# Side-chain replacements in a minibinder against a GNAT family N-acetyltransferase

The target was a GNAT family N-acetyltransferase from Comamonadaceae, possibly a single domain of the full protein. Its binding site centred on a strand near the N-terminus and the loop that follows, bordered by neighbouring strands and helices.

Target sequence: MNAAPPYLIRPALPEDAAGIAQLLHDIGWFKAYETHSAAQNTEAVQALLDELQAGPERSLMLVAQDAQQHIHGYCAVHWLPVAVLQGWEAYVSELFVAEAARGAGLGQQLLDAATQAARERHCIRIWLVNNRERPSYVRGFYSQQGWSEQAEMARFVLPL

Starting minibinder, 64 residues: MTAEDRIREYFKYAMQLNGLPDEADVKKTFYNRLVKRGMGEEDAKALVDQWAKEFKEEQAAKAQ

In silico complex, binder last:
């Protein structure tokens, strides 16, 4: 016998911009979200959600909401054509869960939803980048769910 | 694809992700969204009720 999950997972809507921006601010890792006003942060997220809604479908943003419709997590996944794979792959660019909601399995639920979306689109694989200094890497959050680390790969960044 | 077509697709996907026990919560979420966008309450309710019906018919058609 199981209670219903405390969170509803669904695609993000443009009206979620303030909730997503507040989540990112409250996490405390992102300087822009700390230095910009709530209105500026909401506007930036709104622009991204509007692009998702209006343009060719290249991405899916999922949110996790509570019964009061407050946002406690979100996950962004992107569909990438890969010629070498002769198909498509899914890239999870963001996965964030509010601190107060951690321990409820919400991160795994969001990842499972993103993974299912990738399967329905016939993606060959799904991948992400996990910062080795974050608690999720130290705990083995992804490896314990059967994800394989490709330690031979390096991430190179050139600021523009 | 129209903005209405997109939100209908997202409603049905929310139904798929959360299952039938959560149908009322999914309807409430999307109803509130439609009303916030300016749709009349009667029309918004009718629309989410219709989307739920369509989802269930689609699921029944996919059953063995």
């Amino acid at each position: 016998m199981n209670a219903a999950p405390p969170y509803l997972i669904r695609p993000a809507l443009p009206e979620d911009a303030a909730g997503i921006a507040q989540l990112l601010h409250d996490i405390g890792w992102f300087k822009a979200y700390e230095t910009h006003s709530a209105a500026q942060n909401t506007e930036a997220v709104q622009a991204l959600l509007d692009e998702l809604q209006a343009g060719p479908e290249r991405s899916l943003m999922l949110v996790a909401q509570d019964a009061q419709q407050h946002i406690h997590g979100y996950c962004a996944v992107h569909w990438l054509p890969v010629a070498v794979l002769q198909g498509w792959e899914a890239y999870v660019s963001e996965l964030f869960v509010a601190e107060a909601a951690r321990g409820a399995g919400l991160g795994q639920q969001l990842l499972d939803a993103a993974t299912q979306a990738a399967r329905e689109r016939h993606c060959i694989r799904i991948w992400l980048v996990n910062n080795r200094e974050r608690p999720s890497y130290v705990r083995g959050f992804y490896s314990q769910q059967g994800w394989s680390e490709q330690a031979e790969m390096a991430r190179f960044v050139l600021p523009l | 694809m129209t903005a209405e077509d997109r939100i209908r697709e997202y409603f049905k996907y929310a139904m798929q992700l959360n299952g039938l026990p959560d149908e009322a919560d999914v309807k409430k979420t999307f109803y509130n969204r439609l009303v916030k966008r300016g749709m009349g309450e009667e029309d918004a309710k009718a629309l989410v009720d219709q989307w739920a019906k369509e989802f269930k018919e689609e699921q029944a058609a996919k059953a063995q």

All structures were computed, as was each verdict on whether a replacement helped, hurt or left binding alone; nothing was measured.

In the starting model, binder helices 1 and 2 lay against the target's L8 to E15 stretch, which mixes hydrophobic side chains with the positive R10 and negative E15. Each variant was compared with the parent, meaning the best design up to that point.

## I7L/F30R

Binder I7 in helix 1 touched target L13, while F30 in helix 2 lay against both R10 and L13. With both replacements made, the binder was predicted to bind worse, and the parent was kept. The variant could not be placed reliably on the target. Arginine may have been unwelcome beside a leucine and another arginine, but this comparison did not separate the two replacements.

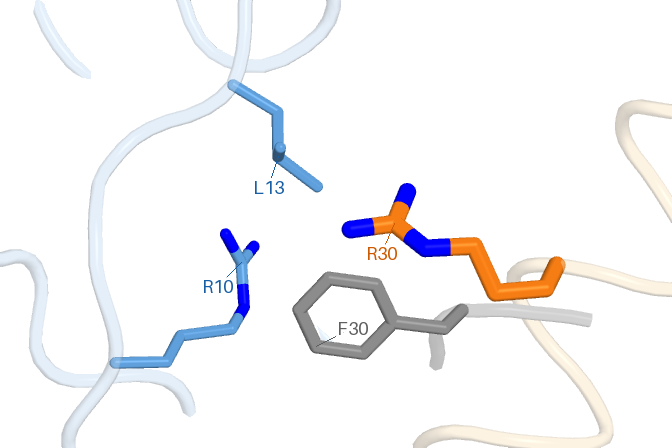
F30R is laid onto the parent's pose, with the old side chain in gray, the new one in orange, and target R10 and L13 in blue. Each close-up shows one of several predicted models, with close polar atoms joined by dashes; a bond that most other predictions lack is treated as absent in the text.

## K28N

Binder K28 in helix 2 only grazed target Q69. Scoring K28N suggested essentially unchanged binding in the model, so the parent stayed. Asparagine made the same marginal contact, and the lysine's charge had probably contributed little.

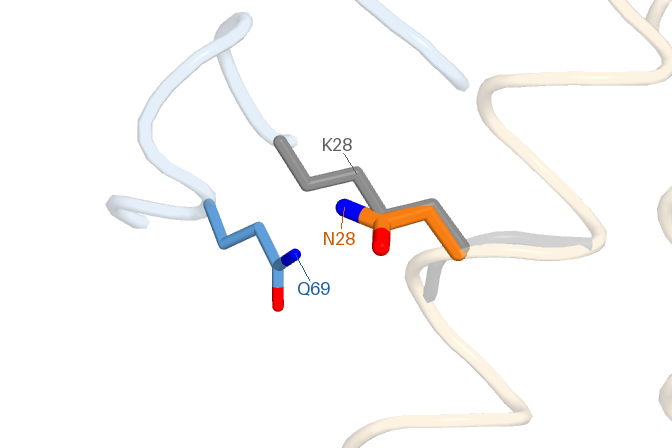
K28N is shown with target Q69.

## D25A

Binder D25 in helix 2 scarcely reached target L8. There was reason to expect stronger binding from D25A, and this variant became the parent. Alanine settled against L8. A methyl group probably suited the leucine better than a carboxylate, which is costly to shield from water without a polar partner.

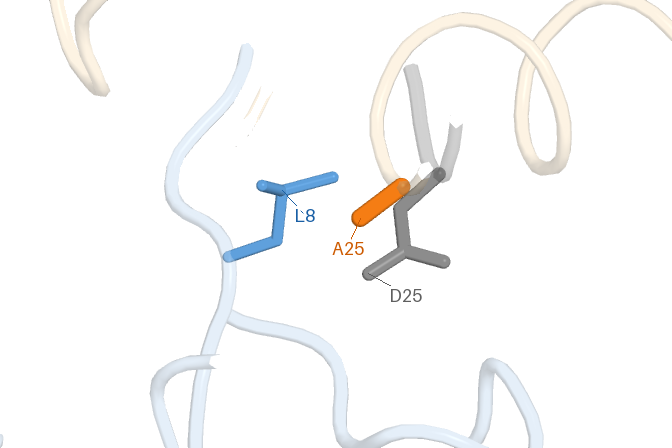
D25A is shown with target L8.

## A14D/N18K

In binder helix 1, A14 rested on target R10, while N18 touched L8 and hydrogen-bonded to the backbone of I9. When both were replaced, predicted binding was far worse, and the pair was dropped. No dependable pose emerged. Lysine may have forfeited the backbone bond, and aspartate may have crowded the strand; either could account for the loss.

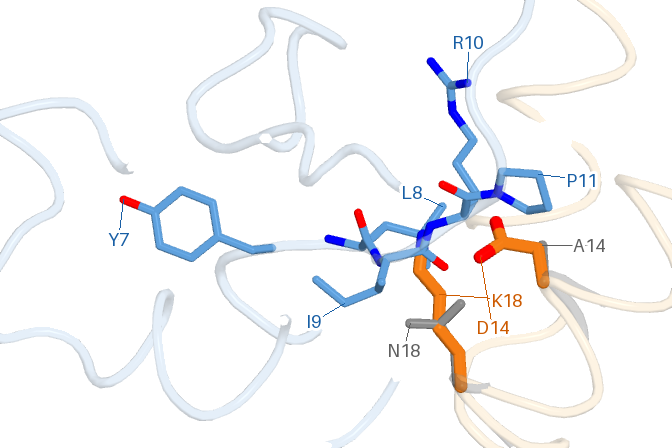
A14D/N18K is laid onto the parent's pose beside target Y7, L8, I9, R10 and P11.

## Y13W/A25G

Binder Y13 in helix 1 lay against target P11, and A25 against L8. Scoring Y13W/A25G pointed to far poorer predicted binding, so the parent was retained. The variant's placement was uncertain. Tryptophan might have been too bulky, while glycine removes the contacting methyl group and tends to destabilize helices, but their effects could not be told apart.

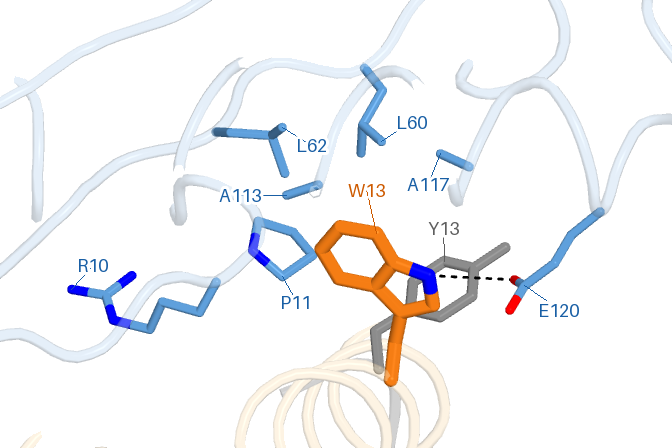
Y13W is shown with nearby target residues, including P11, L60, L62 and E120.

## D22A

Binder D22 in helix 2 sat against target L8. There was reason to expect that D22A strengthened binding, and it was carried forward. Alanine met target P5, and binder N18 gained side-chain packing with target I9. As at position 25, the likely benefit was removing a charge from a hydrophobic patch.

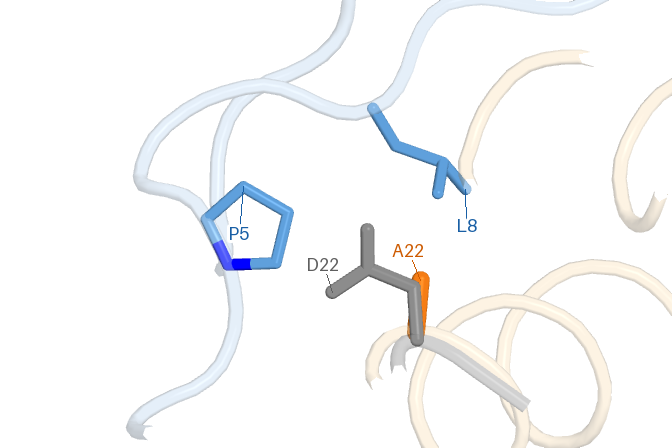
D22A is shown with target P5 and L8.

## L17I

Binder L17 in helix 1 contacted target I9 and A113. With L17I in place, the binder was predicted to bind about equally well, and leucine was kept. Isoleucine held on to I9 but not A113, and binder R33 lost a hydrogen bond to target Q69. Hydrophobic contact with I9 was perhaps sufficient here.

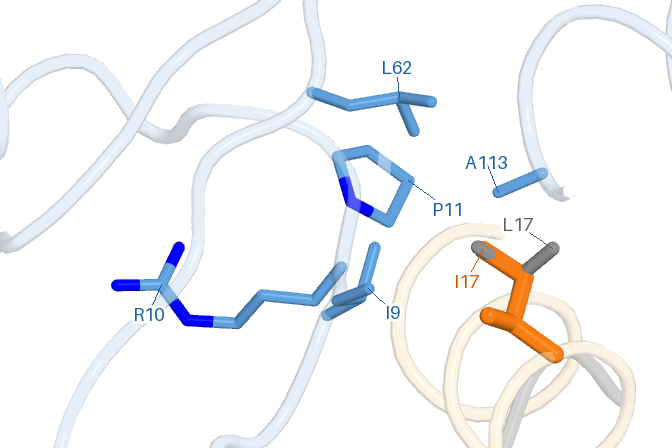
L17I is shown with target I9, R10, P11, L62 and A113.

## L17M/R37Y

Binder L17 spanned target I9 and A113, and R37 in helix 2 formed a salt bridge with target E15. Scoring the pair suggested little change in computed binding, so neither replacement was adopted.

Methionine kept leucine's partners and also reached target L62, while tyrosine lay against E15 without a charge to pair with it. Binder R6 gained hydrogen bonds to the target backbone at L52, Q53 and G55, but binder A22, V26 and T29 lost contact with target P5, L8 and R10, respectively. Gains and losses may have cancelled.

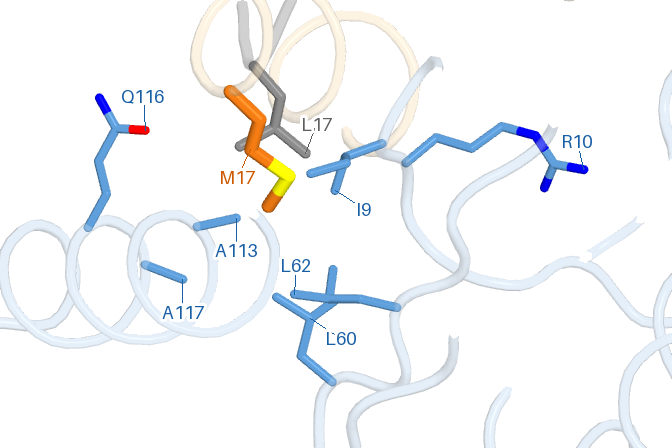
L17M is shown with nearby target residues, including I9, L62 and A113.

## A46K

Binder A46 in helix 3 had no persistent contact with the target. A46K was expected to make binding neither stronger nor weaker, and the parent stood. Lysine also stayed clear of the target, which probably explained its tolerance. Elsewhere, binder R6 gained a hydrogen bond to the target Q53 backbone, while binder N18 and A22 lost packing against target I9 and P5.

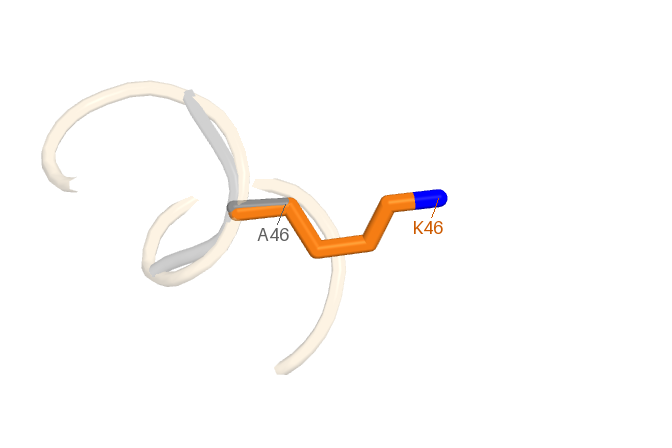
A46K is shown with no target residue near enough to draw.

## N18F

Binder N18 nestled against target L8 and I9 and hydrogen-bonded to the I9 backbone. With N18F, the binder was predicted to bind far worse, so asparagine stayed. The model offered no trustworthy pose. A phenyl ring is larger than the amide and cannot reproduce its hydrogen bond, so both crowding and an unsatisfied backbone group were plausible causes.

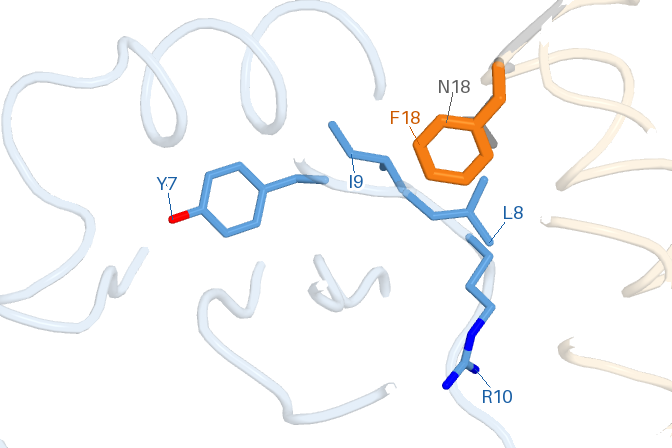
N18F is laid onto the parent's pose beside target Y7, L8, I9 and R10.

## R33V

Binder R33 in helix 2 touched target L13 and E15, formed a salt bridge with D16 and hydrogen-bonded to Q69, while lying close to the like-charged R10. Scoring R33V suggested better predicted binding, and the variant became the parent.

Valine contacted only target L13. Binder N32 picked up a hydrogen bond to target Q69, and binder A14 eased away from R10. Relief of repulsion from R10 may have outweighed the lost polar contacts.

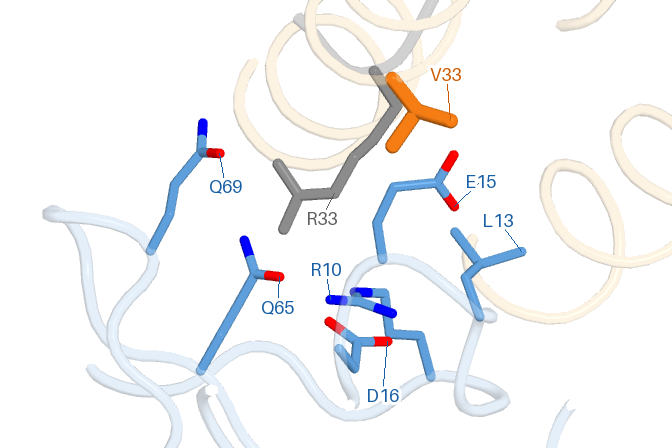
R33V is shown with target R10, L13, E15, D16, Q65 and Q69.

## A14I

In this parent, binder A14 only brushed target I9 and R10. There was reason to expect much weaker binding from A14I, and it was discarded. No convincing complex was obtained. Although alanine's contact was light, there was probably too little room for a branched side chain between helix and strand.

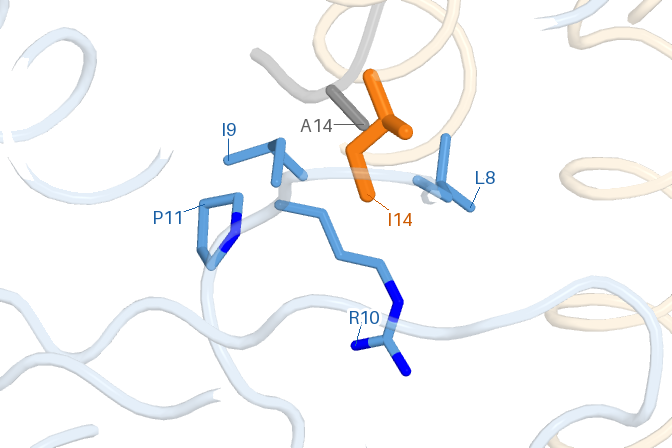
A14I is shown with target L8, I9, R10 and P11.

## R37H

Binder R37 was salt-bridged to target E15. With histidine there, the binder was predicted to bind worse, and arginine was retained. H37 touched E15 and hydrogen-bonded to it, while binder V33 lost contact with target L13. Shorter and mostly neutral, histidine probably could not match the attraction of a full positive charge.

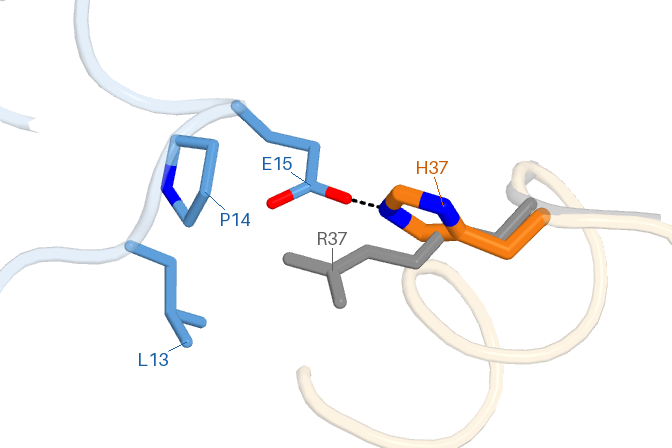
R37H is shown with target L13, P14 and E15.

## V33F

Binder V33 rested against target L13. Scoring V33F left predicted binding about the same, and valine stayed. The ring reached target R10, L13 and E15, and binder I7 and A14 regained contact with L13 and R10, respectively. These added contacts did not explain the flat result, though it fitted the idea that losing the positive charge mattered more here than size.

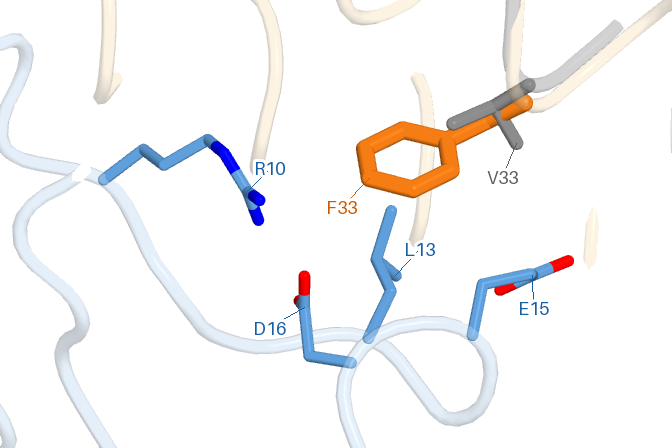
V33F is shown with target R10, L13, E15 and D16.

## K28R

Binder K28 still lay at the fringe of the site, just reaching target Q69. There was reason to expect similar binding with K28R, and the parent was unchanged. Arginine's contact was equally faint, again suggesting that this position contributed little.

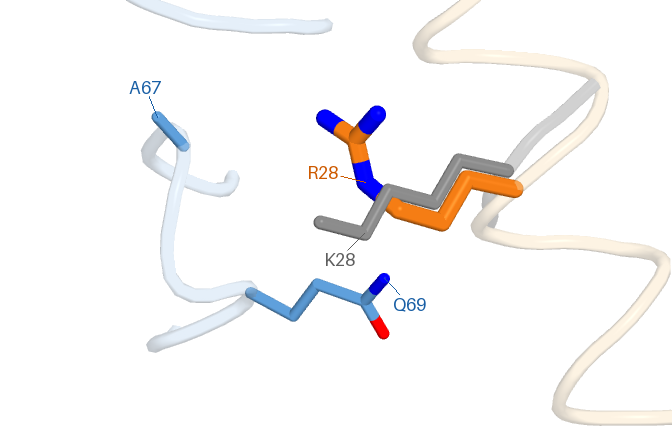
K28R is shown with target A67 and Q69.

## I7L/V26F

Binder I7 had no consistent target contact in this parent, while V26 in helix 2 touched target L8. With both replacements made, the binder was predicted to bind better, and both were carried forward.

L7 met target L13, and F26 covered L8 and R10. Binder A14 and A22 gained contact with target R10 and L8, respectively, whereas binder L17, A22 and F30 lost contact with target A113, P5 and R10. A better hydrophobic fit was the likely cause, though neither replacement could be credited alone. Leucine's presence here also cast suspicion on F30R in the earlier pair.

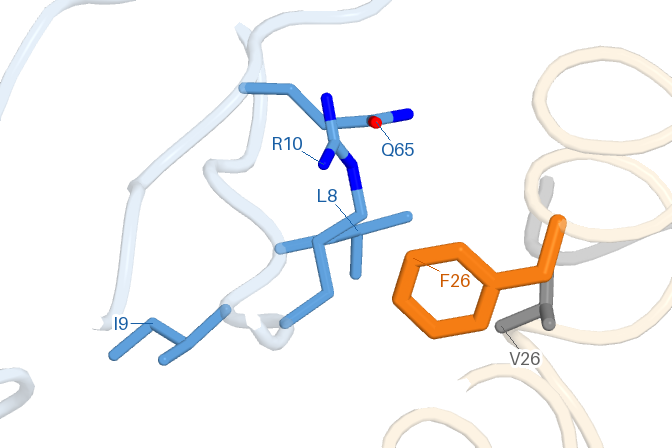
V26F is shown with target L8, I9, R10 and Q65.

## R37N

Binder R37 still paired with target E15. Scoring R37N suggested poorer binding in the model, so it was not kept. Asparagine hydrogen-bonded to E15, while binder L7 and T29 lost packing against target L13 and Q65. As with histidine, a neutral hydrogen bond seemed an inadequate substitute for the salt bridge.

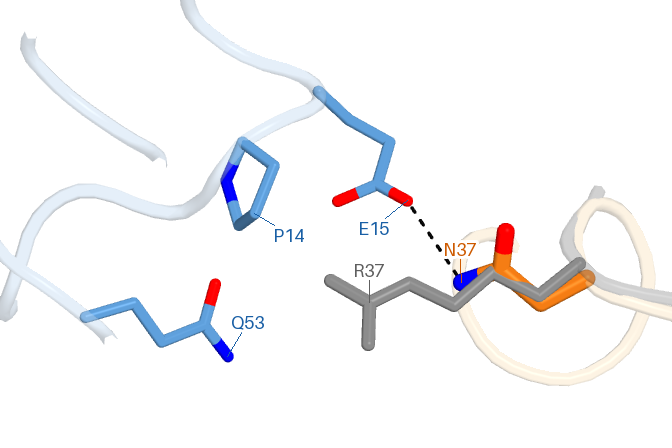
R37N is shown with target P14, E15 and Q53.

## A14R

Binder A14 lay against target R10. There was reason to expect that A14R made binding far weaker, and the parent was kept. The variant had no well-defined position on the target. Repulsion from R10 may have contributed, but the similar result with uncharged isoleucine pointed to bulk as the shared problem.

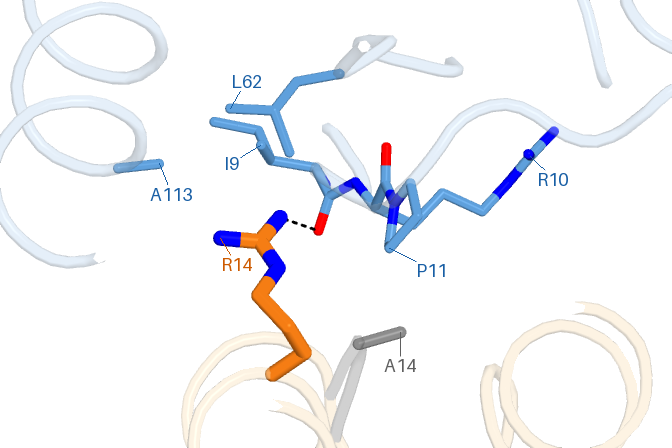
A14R is shown with target I9, R10, P11, L62 and A113.

## The combined design: I7L/D22A/D25A/V26F/R33V

The best design overall was the parent established by I7L/V26F, which also carried D22A, D25A and R33V. It was predicted to bind far better than the starting design, and its interface was modelled with confidence.

Final sequence: MTAEDRLREYFKYAMQLNGLPAEAAFKKTFYNVLVKRGMGEEDAKALVDQWAKEFKEEQAAKAQ

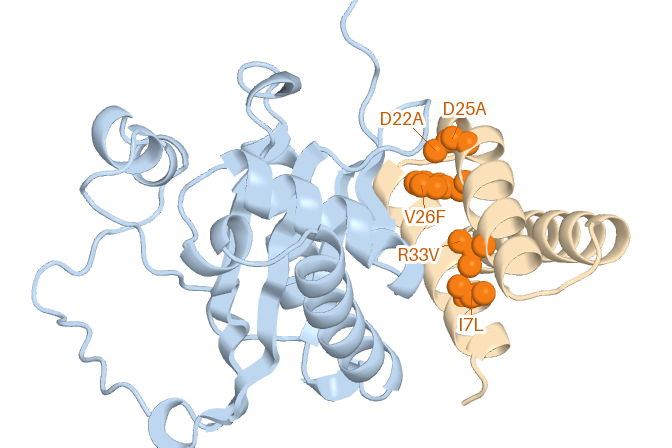
The final complex is shown with the target in pale blue, the binder in pale orange, and side chains that differ from the start as orange spheres.

## What this target wants from a binder

On binder helix 1, the predictions favored a small alanine at position 14 and an asparagine at 18 that could bond to the target's I9 backbone. Every variant that enlarged either fared far worse. Position 17 accepted leucine or isoleucine against target I9, and methionine within a paired variant. Binder L7, Y10 and Y13 covered target L13 and P11, while binder R6 bonded to the Q53 backbone and binder Y13 and Q16 to E120, although none of these was varied alone.

On binder helix 2, the predictions favored nonpolar side chains: alanines at 22 and 25, phenylalanines at 26 and 30 (both assessed only in pairs), and valine or phenylalanine at 33. Binder T29 supplied a hydrogen bond to target Q65, and arginine at 37 was preferred to histidine or asparagine opposite target E15. Binder positions 28 and 46 were indifferent to the replacements tried.

The features to avoid, by these predictions, were acidic side chains beside target L8, positive charge near target R10, and extra bulk where binder positions 14 and 18 meet the strand.